Mutational analysis of a nanobody against an HMA domain-containing protein

The target is an HMA domain-containing protein from Bacteroidia. The site is a largely helical surface with adjoining loop residues, and it mixes charged and nonpolar side chains.

Target sequence: MSAATDHRQIKVSGNCEMCKDRIETAAKSVSGVASAEWSSETKMLHVQFDGAKTNSDAIQKAIAKVGHDTEKYKATDAVYKELPECCLYRK

Starting binder, a 116-residue nanobody: EVQLQASGGGLVQAGGSLRLSCAASRSIRRFFAMGWYRQAPGKQRELVASIYSFGYILYPDSVKGRFAISRDNAENTVYLQMNSLKPEDTAVYYCNTEVSKSSQFWGQGTQVTVSS

Predicted starting complex, target first:
Amino acid sequence: MSAATDHRQIKVSGNCEMCKDRIETAAKSVSGVASAEWSSETKMLHVQFDGAKTNSDAIQKAIAKVGHDTEKYKATDAVYKELPECCLYRK
Amino acid sequence: EVQLQASGGGLVQAGGSLRLSCAASRSIRRFFAMGWYRQAPGKQRELVASIYSFGYILYPDSVKGRFAISRDNAENTVYLQMNSLKPEDTAVYYCNTEVSKSSQFWGQGTQVTVSS
């Protein structure tokens, strides 16, 4: 409201509430991210962030690092295949 | 099935420190992630620390620099060191493990109360 922030919607792969927790926590761990909400129904992550501190690429990289494919960055096979069963989203 | 036992909670003055422990009933070498969550009355549960099997550690900004997660494979235990505690850190703290290619498991909560 008072601070200028960027709004972005980013497609992020995932299946369940465990994925939601992981995706949102990874996004919020990036300095400058004010909010992150991922929907398992739409597969869309809605983020608000300070564009002077971070950007969409940094947020997507953080999410991919913990096992979830994003629009521009993919999780490594090594991390992906170690996810809990319900979190395996690749077909 | 993994049973998790959380301990180390208590009452502490603002600015103080506590160390939480989460002991697993079996080896935690096959985990994907272990984490600490907290829930205050009337609020949603939130993650406060995660450690991944590949060594990556995450904290939300609210605790970054104050909380530290670590693990001891020989003791099958994960710790949360909480420093510079504030009254807003008051909550029930739960540990959680996500087992690779399986599911997740939760421990019982341990109460942390930070007085001003």

Residues are numbered sequentially along each chain, not by an antibody scheme. All structures are computed, so every effect on binding is a prediction and not a measurement. Each round mutates the baseline, the best design up to that point.

Round 1 tests Tyr56His + Ser100Val. The binder's Tyr56, in CDR2, rests against target Lys65 and Val66, while Ser100, in CDR3, hydrogen-bonds to the side chain and backbone of target Glu82. The pair strengthens predicted binding and becomes the baseline. His56 keeps only Lys65, Val100 lies against Glu82 without hydrogen bonds, and binder Lys101 loses its salt bridge to Glu82. Exposed polar bonds may be worth little here, though this round cannot apportion the gain.

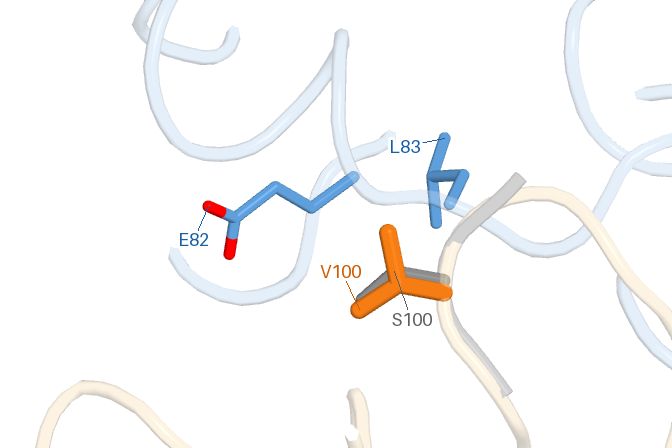
Ser100Val beside target Glu82 and Leu83, with the old side chain gray, the new one orange and target residues blue. Throughout, dashed lines are the polar contacts of just the one model drawn; the discussion ignores those that don't recur across predictions.

Round 2 tests Lys101Phe in CDR3, where the lysine makes a backbone-to-backbone hydrogen bond with target Leu83. The variant is predicted to bind far more loosely than the baseline and is dropped. No reliable complex emerges. A backbone bond needs no particular side chain, so the ring may instead disturb the loop or sit poorly among the target's nearby glutamates.

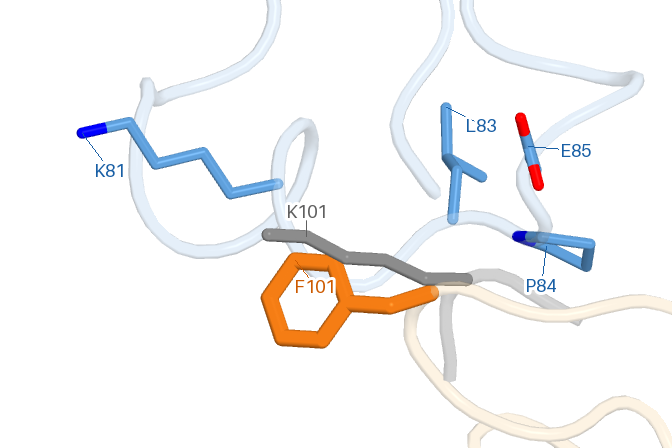
Lys101Phe with target Lys81, Leu83, Pro84 and Glu85.

Round 3 tests Tyr52Phe in CDR2, whose ring lies against target Arg22 and Val66. The mutation is beneficial for predicted binding and joins the baseline. Phe52 keeps both partners, and the binder's framework gains contacts, Tyr37 with target Asp21 and Pro60 with target Thr25. Removing the hydroxyl may spare the cost of burying a polar group and let the binder settle closer.

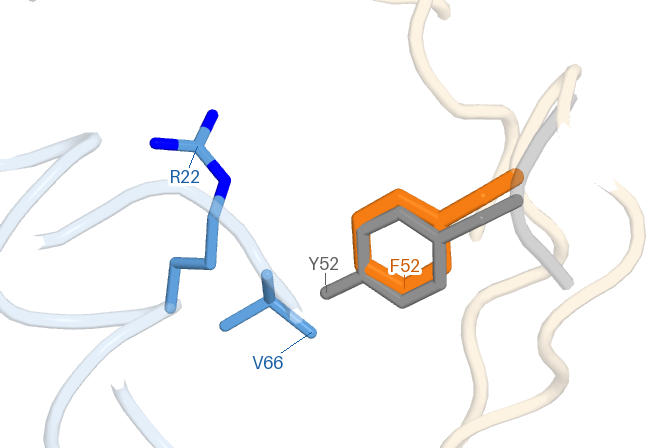
Tyr52Phe with target Arg22 and Val66.

Round 4 tests Leu58Tyr + Ser102Thr. Leu58, in CDR2, covers target Thr25 and Ala26, and Ser102, in CDR3, pairs its backbone with that of target Glu85. With both mutations in place, predicted binding falls sharply, and the baseline stands. The model finds no convincing arrangement. Tyrosine may be too large for the helix face, or branched threonine may strain the loop.

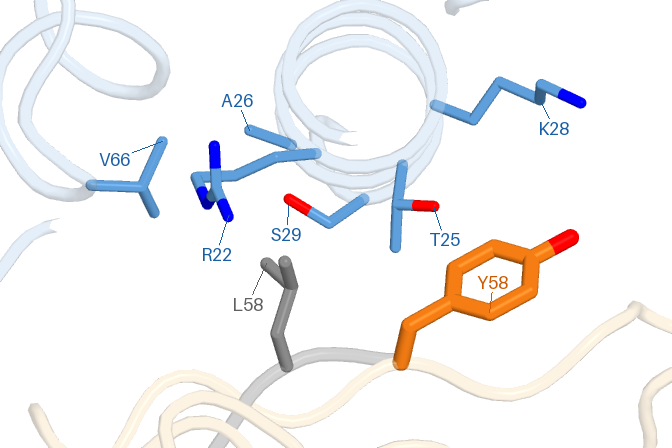
Leu58Tyr near target Arg22, Thr25, Ala26, Lys28, Ser29 and Val66.

Round 5 tests Tyr59Phe + Gln104Arg. Tyr59, in CDR2, only grazes target Thr25 and Ser29, while Gln104, in CDR3, rests on target Met18. The modelled variant appears a much weaker binder and is discarded. Phe59 still brushes Ser29, and Arg104 keeps Met18 while adding a salt bridge to target Asp21. These contacts do not explain the loss, but they show that a new charge pair need not mean a better design.

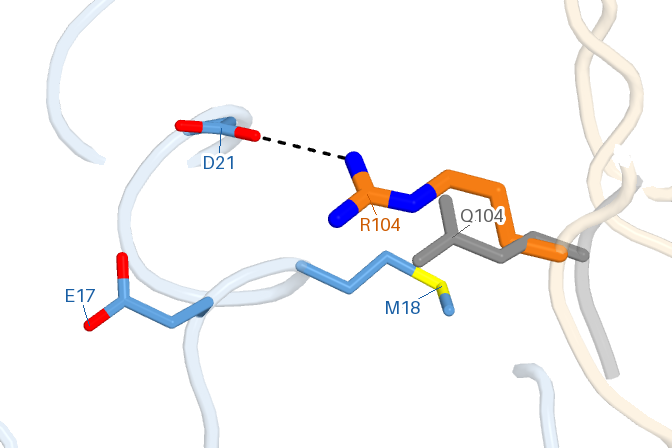
Gln104Arg with target Glu17, Met18 and Asp21.

Round 6 tests Phe32Tyr + Ser102Tyr. Phe32, in CDR1, nestles among target Arg22, Val79, Glu82, Leu83 and Pro84, and Ser102 holds the backbone bond to Glu85. Predicted affinity declines steeply from the baseline, which is retained. The variant cannot be placed with confidence. A hydroxyl may not fit the pocket around position 32, although the added bulk at 102 could equally be responsible.

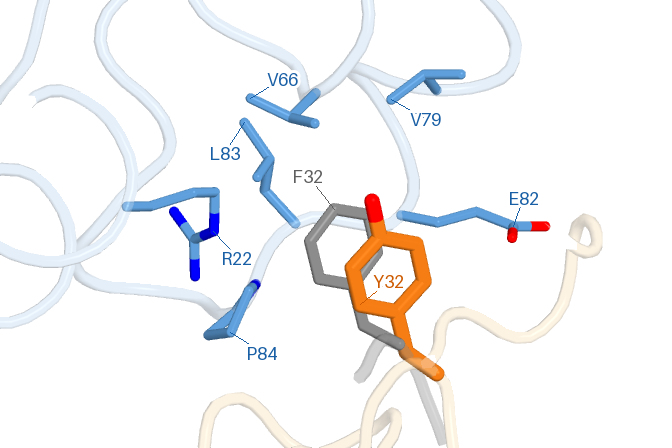
Phe32Tyr, overlaid on the earlier design's pose, with target Arg22, Val66, Val79, Glu82, Leu83 and Pro84.

Round 7 tests His56Tyr, restoring the starting residue where histidine touches target Lys65. The reversion weakens predicted binding, so His56 stays. Tyr56 regains Val66 alongside Lys65, yet the wider contact does not pay. Histidine therefore has value of its own in this background, perhaps because its smaller ring fits better.

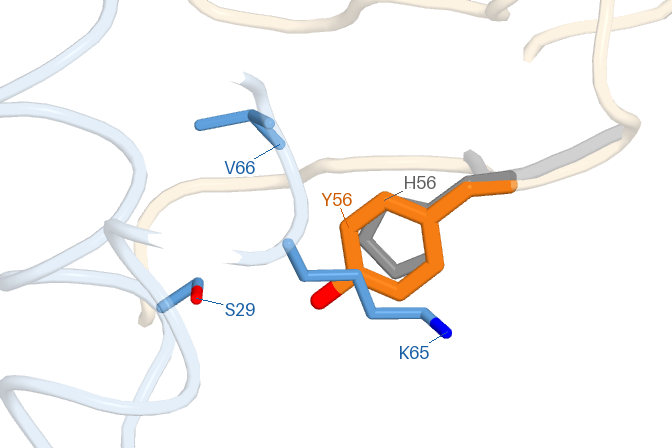
His56Tyr with target Ser29, Lys65 and Val66.

Round 8 tests His56Gln at the same contact with target Lys65. The variant is expected to bind much more loosely than the baseline and is set aside. Gln56 still reaches Lys65, so no lost partner accounts for the result. Since tyrosine costs less than glutamine, the position may prefer a flat ring, ideally a compact one, to a flexible amide.

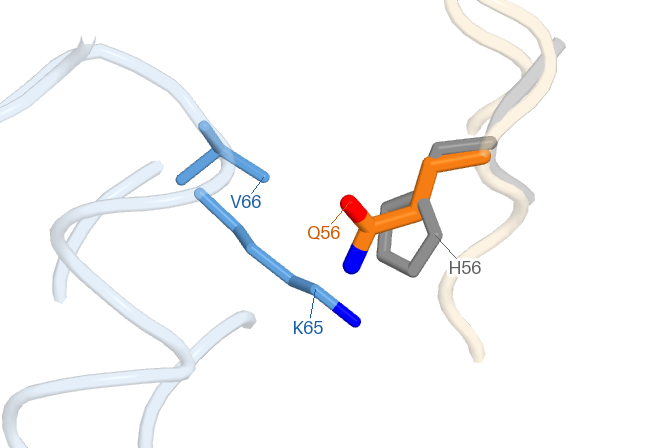
His56Gln with target Lys65 and Val66.

Round 9 tests Ser53Asp in CDR2, where the serine makes only glancing contact with target Glu82. The mutation is very harmful to predicted binding and is not kept. No dependable binding mode is found. Repulsion between the new carboxylate and Glu82 is a plausible cause.

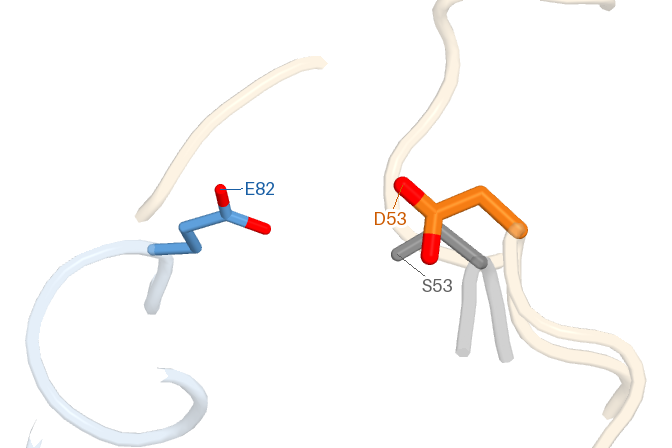
Ser53Asp, overlaid on the earlier design's pose, beside target Glu82.

Round 10 tests Val100Phe + Ser102Thr. Val100 lies against target Glu82, and Ser102 bonds to the Glu85 backbone. With this pair, computed binding falls a long way, and the baseline is unchanged. Both new residues keep those contacts, but binder Lys101 loses its backbone bond to target Leu83, and binder Phe32 loses target Pro84. Extra bulk at either position may shift CDR3 and unsettle its neighbors.

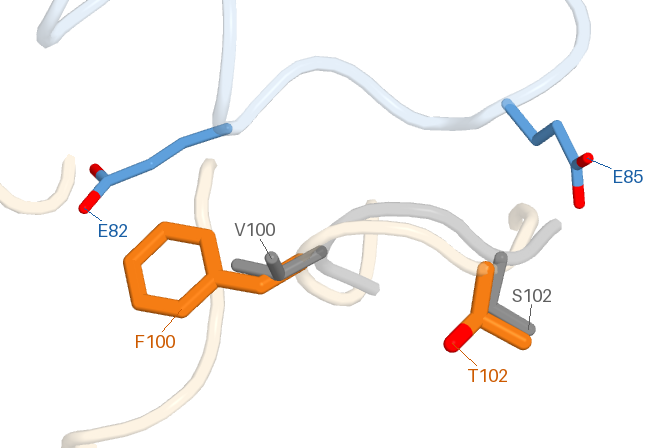
Val100Phe + Ser102Thr with target Glu82 and Glu85.

Round 11 tests Leu58Ala, shortening the side chain that covers target Thr25 and Ala26. In the model, the variant appears a far weaker binder, so Leu58 remains. Ala58 merely skims target Ser29. In the binder's framework, Pro60 loses Thr25 and Asp61 loses a backbone bond to target Lys28, while Lys101 in CDR3 gains one to Glu82. Leucine probably fills the space against the helix and helps seat the adjacent framework.

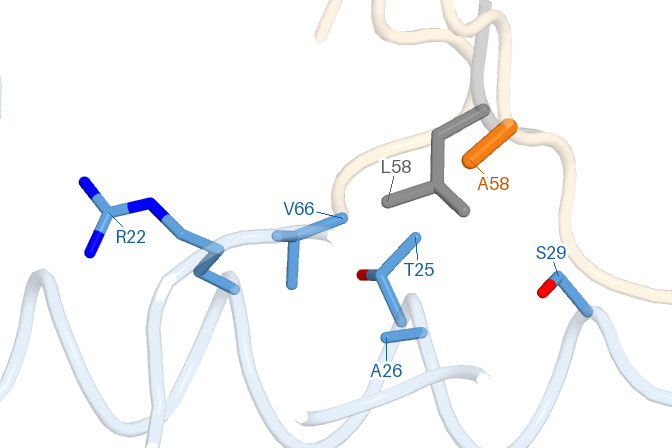
Leu58Ala near target Arg22, Thr25, Ala26, Ser29 and Val66.

Round 12 tests Phe32Met + Gln104Phe. Phe32 occupies the pocket between target Arg22 and the stretch from Val79 to Pro84, and Gln104 contacts target Met18. Computed affinity shows a large decline from the baseline, and neither mutation is adopted. The complex is too uncertain to assign contacts. Flexible methionine may replace the ring poorly, but its effect cannot be separated from that of Phe104.

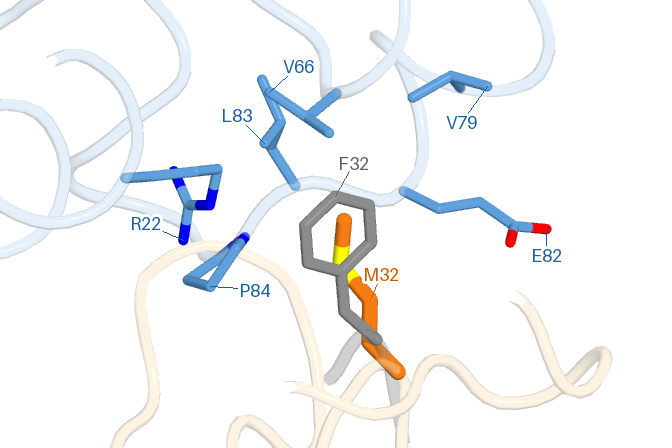
Phe32Met, overlaid on the earlier design's pose, with target Arg22, Val66, Val79, Glu82, Leu83 and Pro84.

Round 13 tests Phe32Leu alone in that pocket. It greatly weakens predicted binding, and Phe32 is retained. Again no trustworthy pose results. Hydrophobicity alone seems insufficient, and the tyrosine and methionine variants are consistent with a need for phenylalanine's flat, unsubstituted ring.

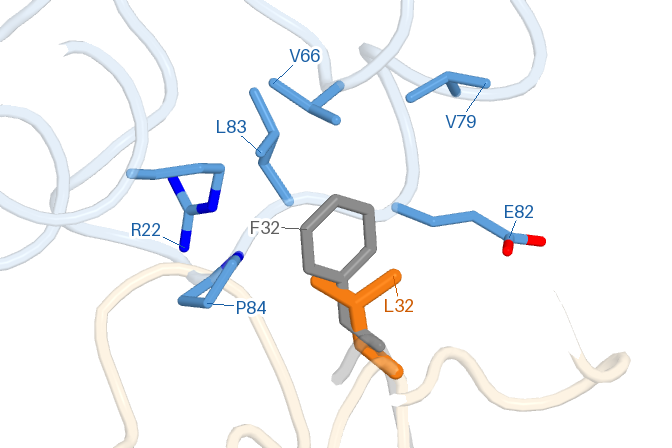
Phe32Leu, overlaid on the earlier design's pose, with target Arg22, Val66, Val79, Glu82, Leu83 and Pro84.

Round 14 tests Tyr59Met + Val99Gly. Tyr59 lightly touches target Thr25 and Ser29, and Val99, in CDR3, lightly touches target Pro84. The variant is predicted to be far looser than the baseline and is abandoned. Met59 grazes Ser29 and Gly99 grazes Met18. Binder Asp61 gains target Ser31, but binder Phe32, Tyr37 and Pro60 lose Val79, Asp21 and Thr25, respectively. Such scattered changes suggest that one or both original residues support the binder's shape, and glycine in particular could slacken CDR3.

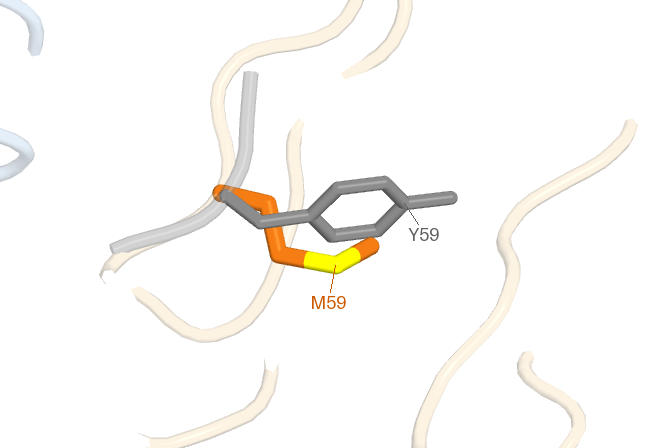
Tyr59Met, with the old binder overlaid on the new pose and no target residue close enough to draw.

Round 15 tests His56Tyr + Val100Ser, reverting the residues that touch target Lys65 and Glu82. The pair is strongly harmful to modelled binding, so the baseline holds. Tyr56 contacts Lys65 and Val66, while Ser100 now makes a backbone bond to target Glu85. Binder Ser53 gains a hydrogen bond to Glu82, and binder Glu98 loses target Pro84. The loss exceeds that of His56Tyr alone, suggesting that Val100 also contributes, possibly by holding CDR3 in register.

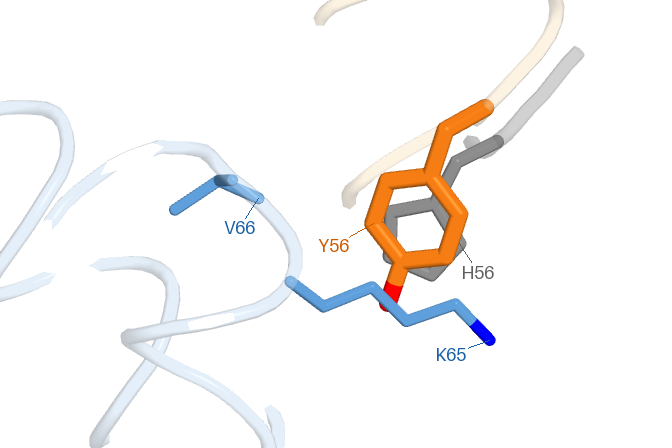
His56Tyr with target Lys65 and Val66.

Round 16 tests Phe54Leu + Val100Phe. Phe54, in CDR2, leans on target Val79, and Val100 on Glu82. With these mutations, predicted binding drops heavily, and both are rejected. No credible complex is obtained. Leucine may cover Val79 less well, or Phe100 may crowd the loop, as is also possible in round 10.

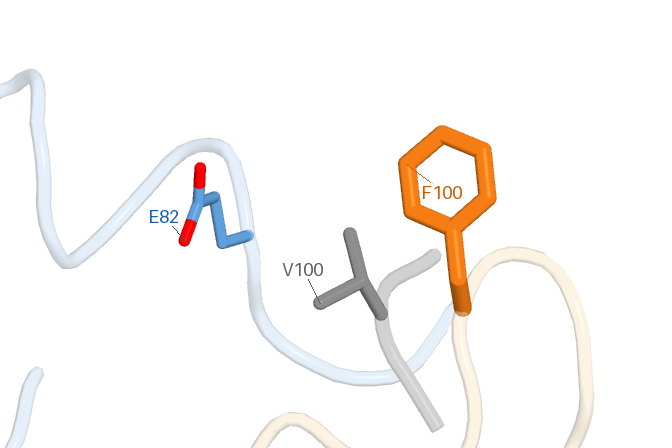
Val100Phe, overlaid on the earlier design's pose, beside target Glu82.

The best design is the round 3 baseline, carrying Tyr52Phe + Tyr56His + Ser100Val. It is predicted to bind far better than the starting nanobody, with a confidently modelled interface.

Final sequence: EVQLQASGGGLVQAGGSLRLSCAASRSIRRFFAMGWYRQAPGKQRELVASIFSFGHILYPDSVKGRFAISRDNAENTVYLQMNSLKPEDTAVYYCNTEVVKSSQFWGQGTQVTVSS

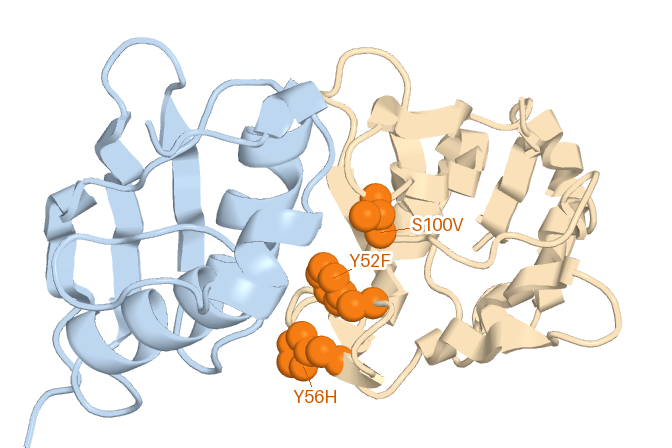
The final complex, with the target pale blue, the binder pale orange and the side chains that differ from the start as orange spheres.

The predictions favor closely fitted, mostly nonpolar side chains on this target. The binder needs phenylalanine at 32 among target Arg22, Val79 and Glu82 to Pro84, and does best with phenylalanine at 52 against Arg22 and Val66, histidine at 56 against Lys65, and leucine at 58 over Thr25 and Ala26. Binder Phe54 covers Val79, and the framework adds contacts from target Asp21 to Ser29. In CDR3, the favored arrangement has a compact valine at 100 against Glu82, backbone bonds from Lys101 and Ser102 to Leu83 and Glu85, Gln104 on Met18, and a salt bridge from Glu98 to Arg22, a position that was never varied.

The predictions disfavor an acidic residue at 53 near Glu82, a smaller side chain at 32 or 58, tyrosine or glutamine at 56, and phenylalanine at 101. Extra bulk at 100, 102 or 104 and replacement of Phe54, Tyr59 or Val99 also look risky, although these were tested only in pairs.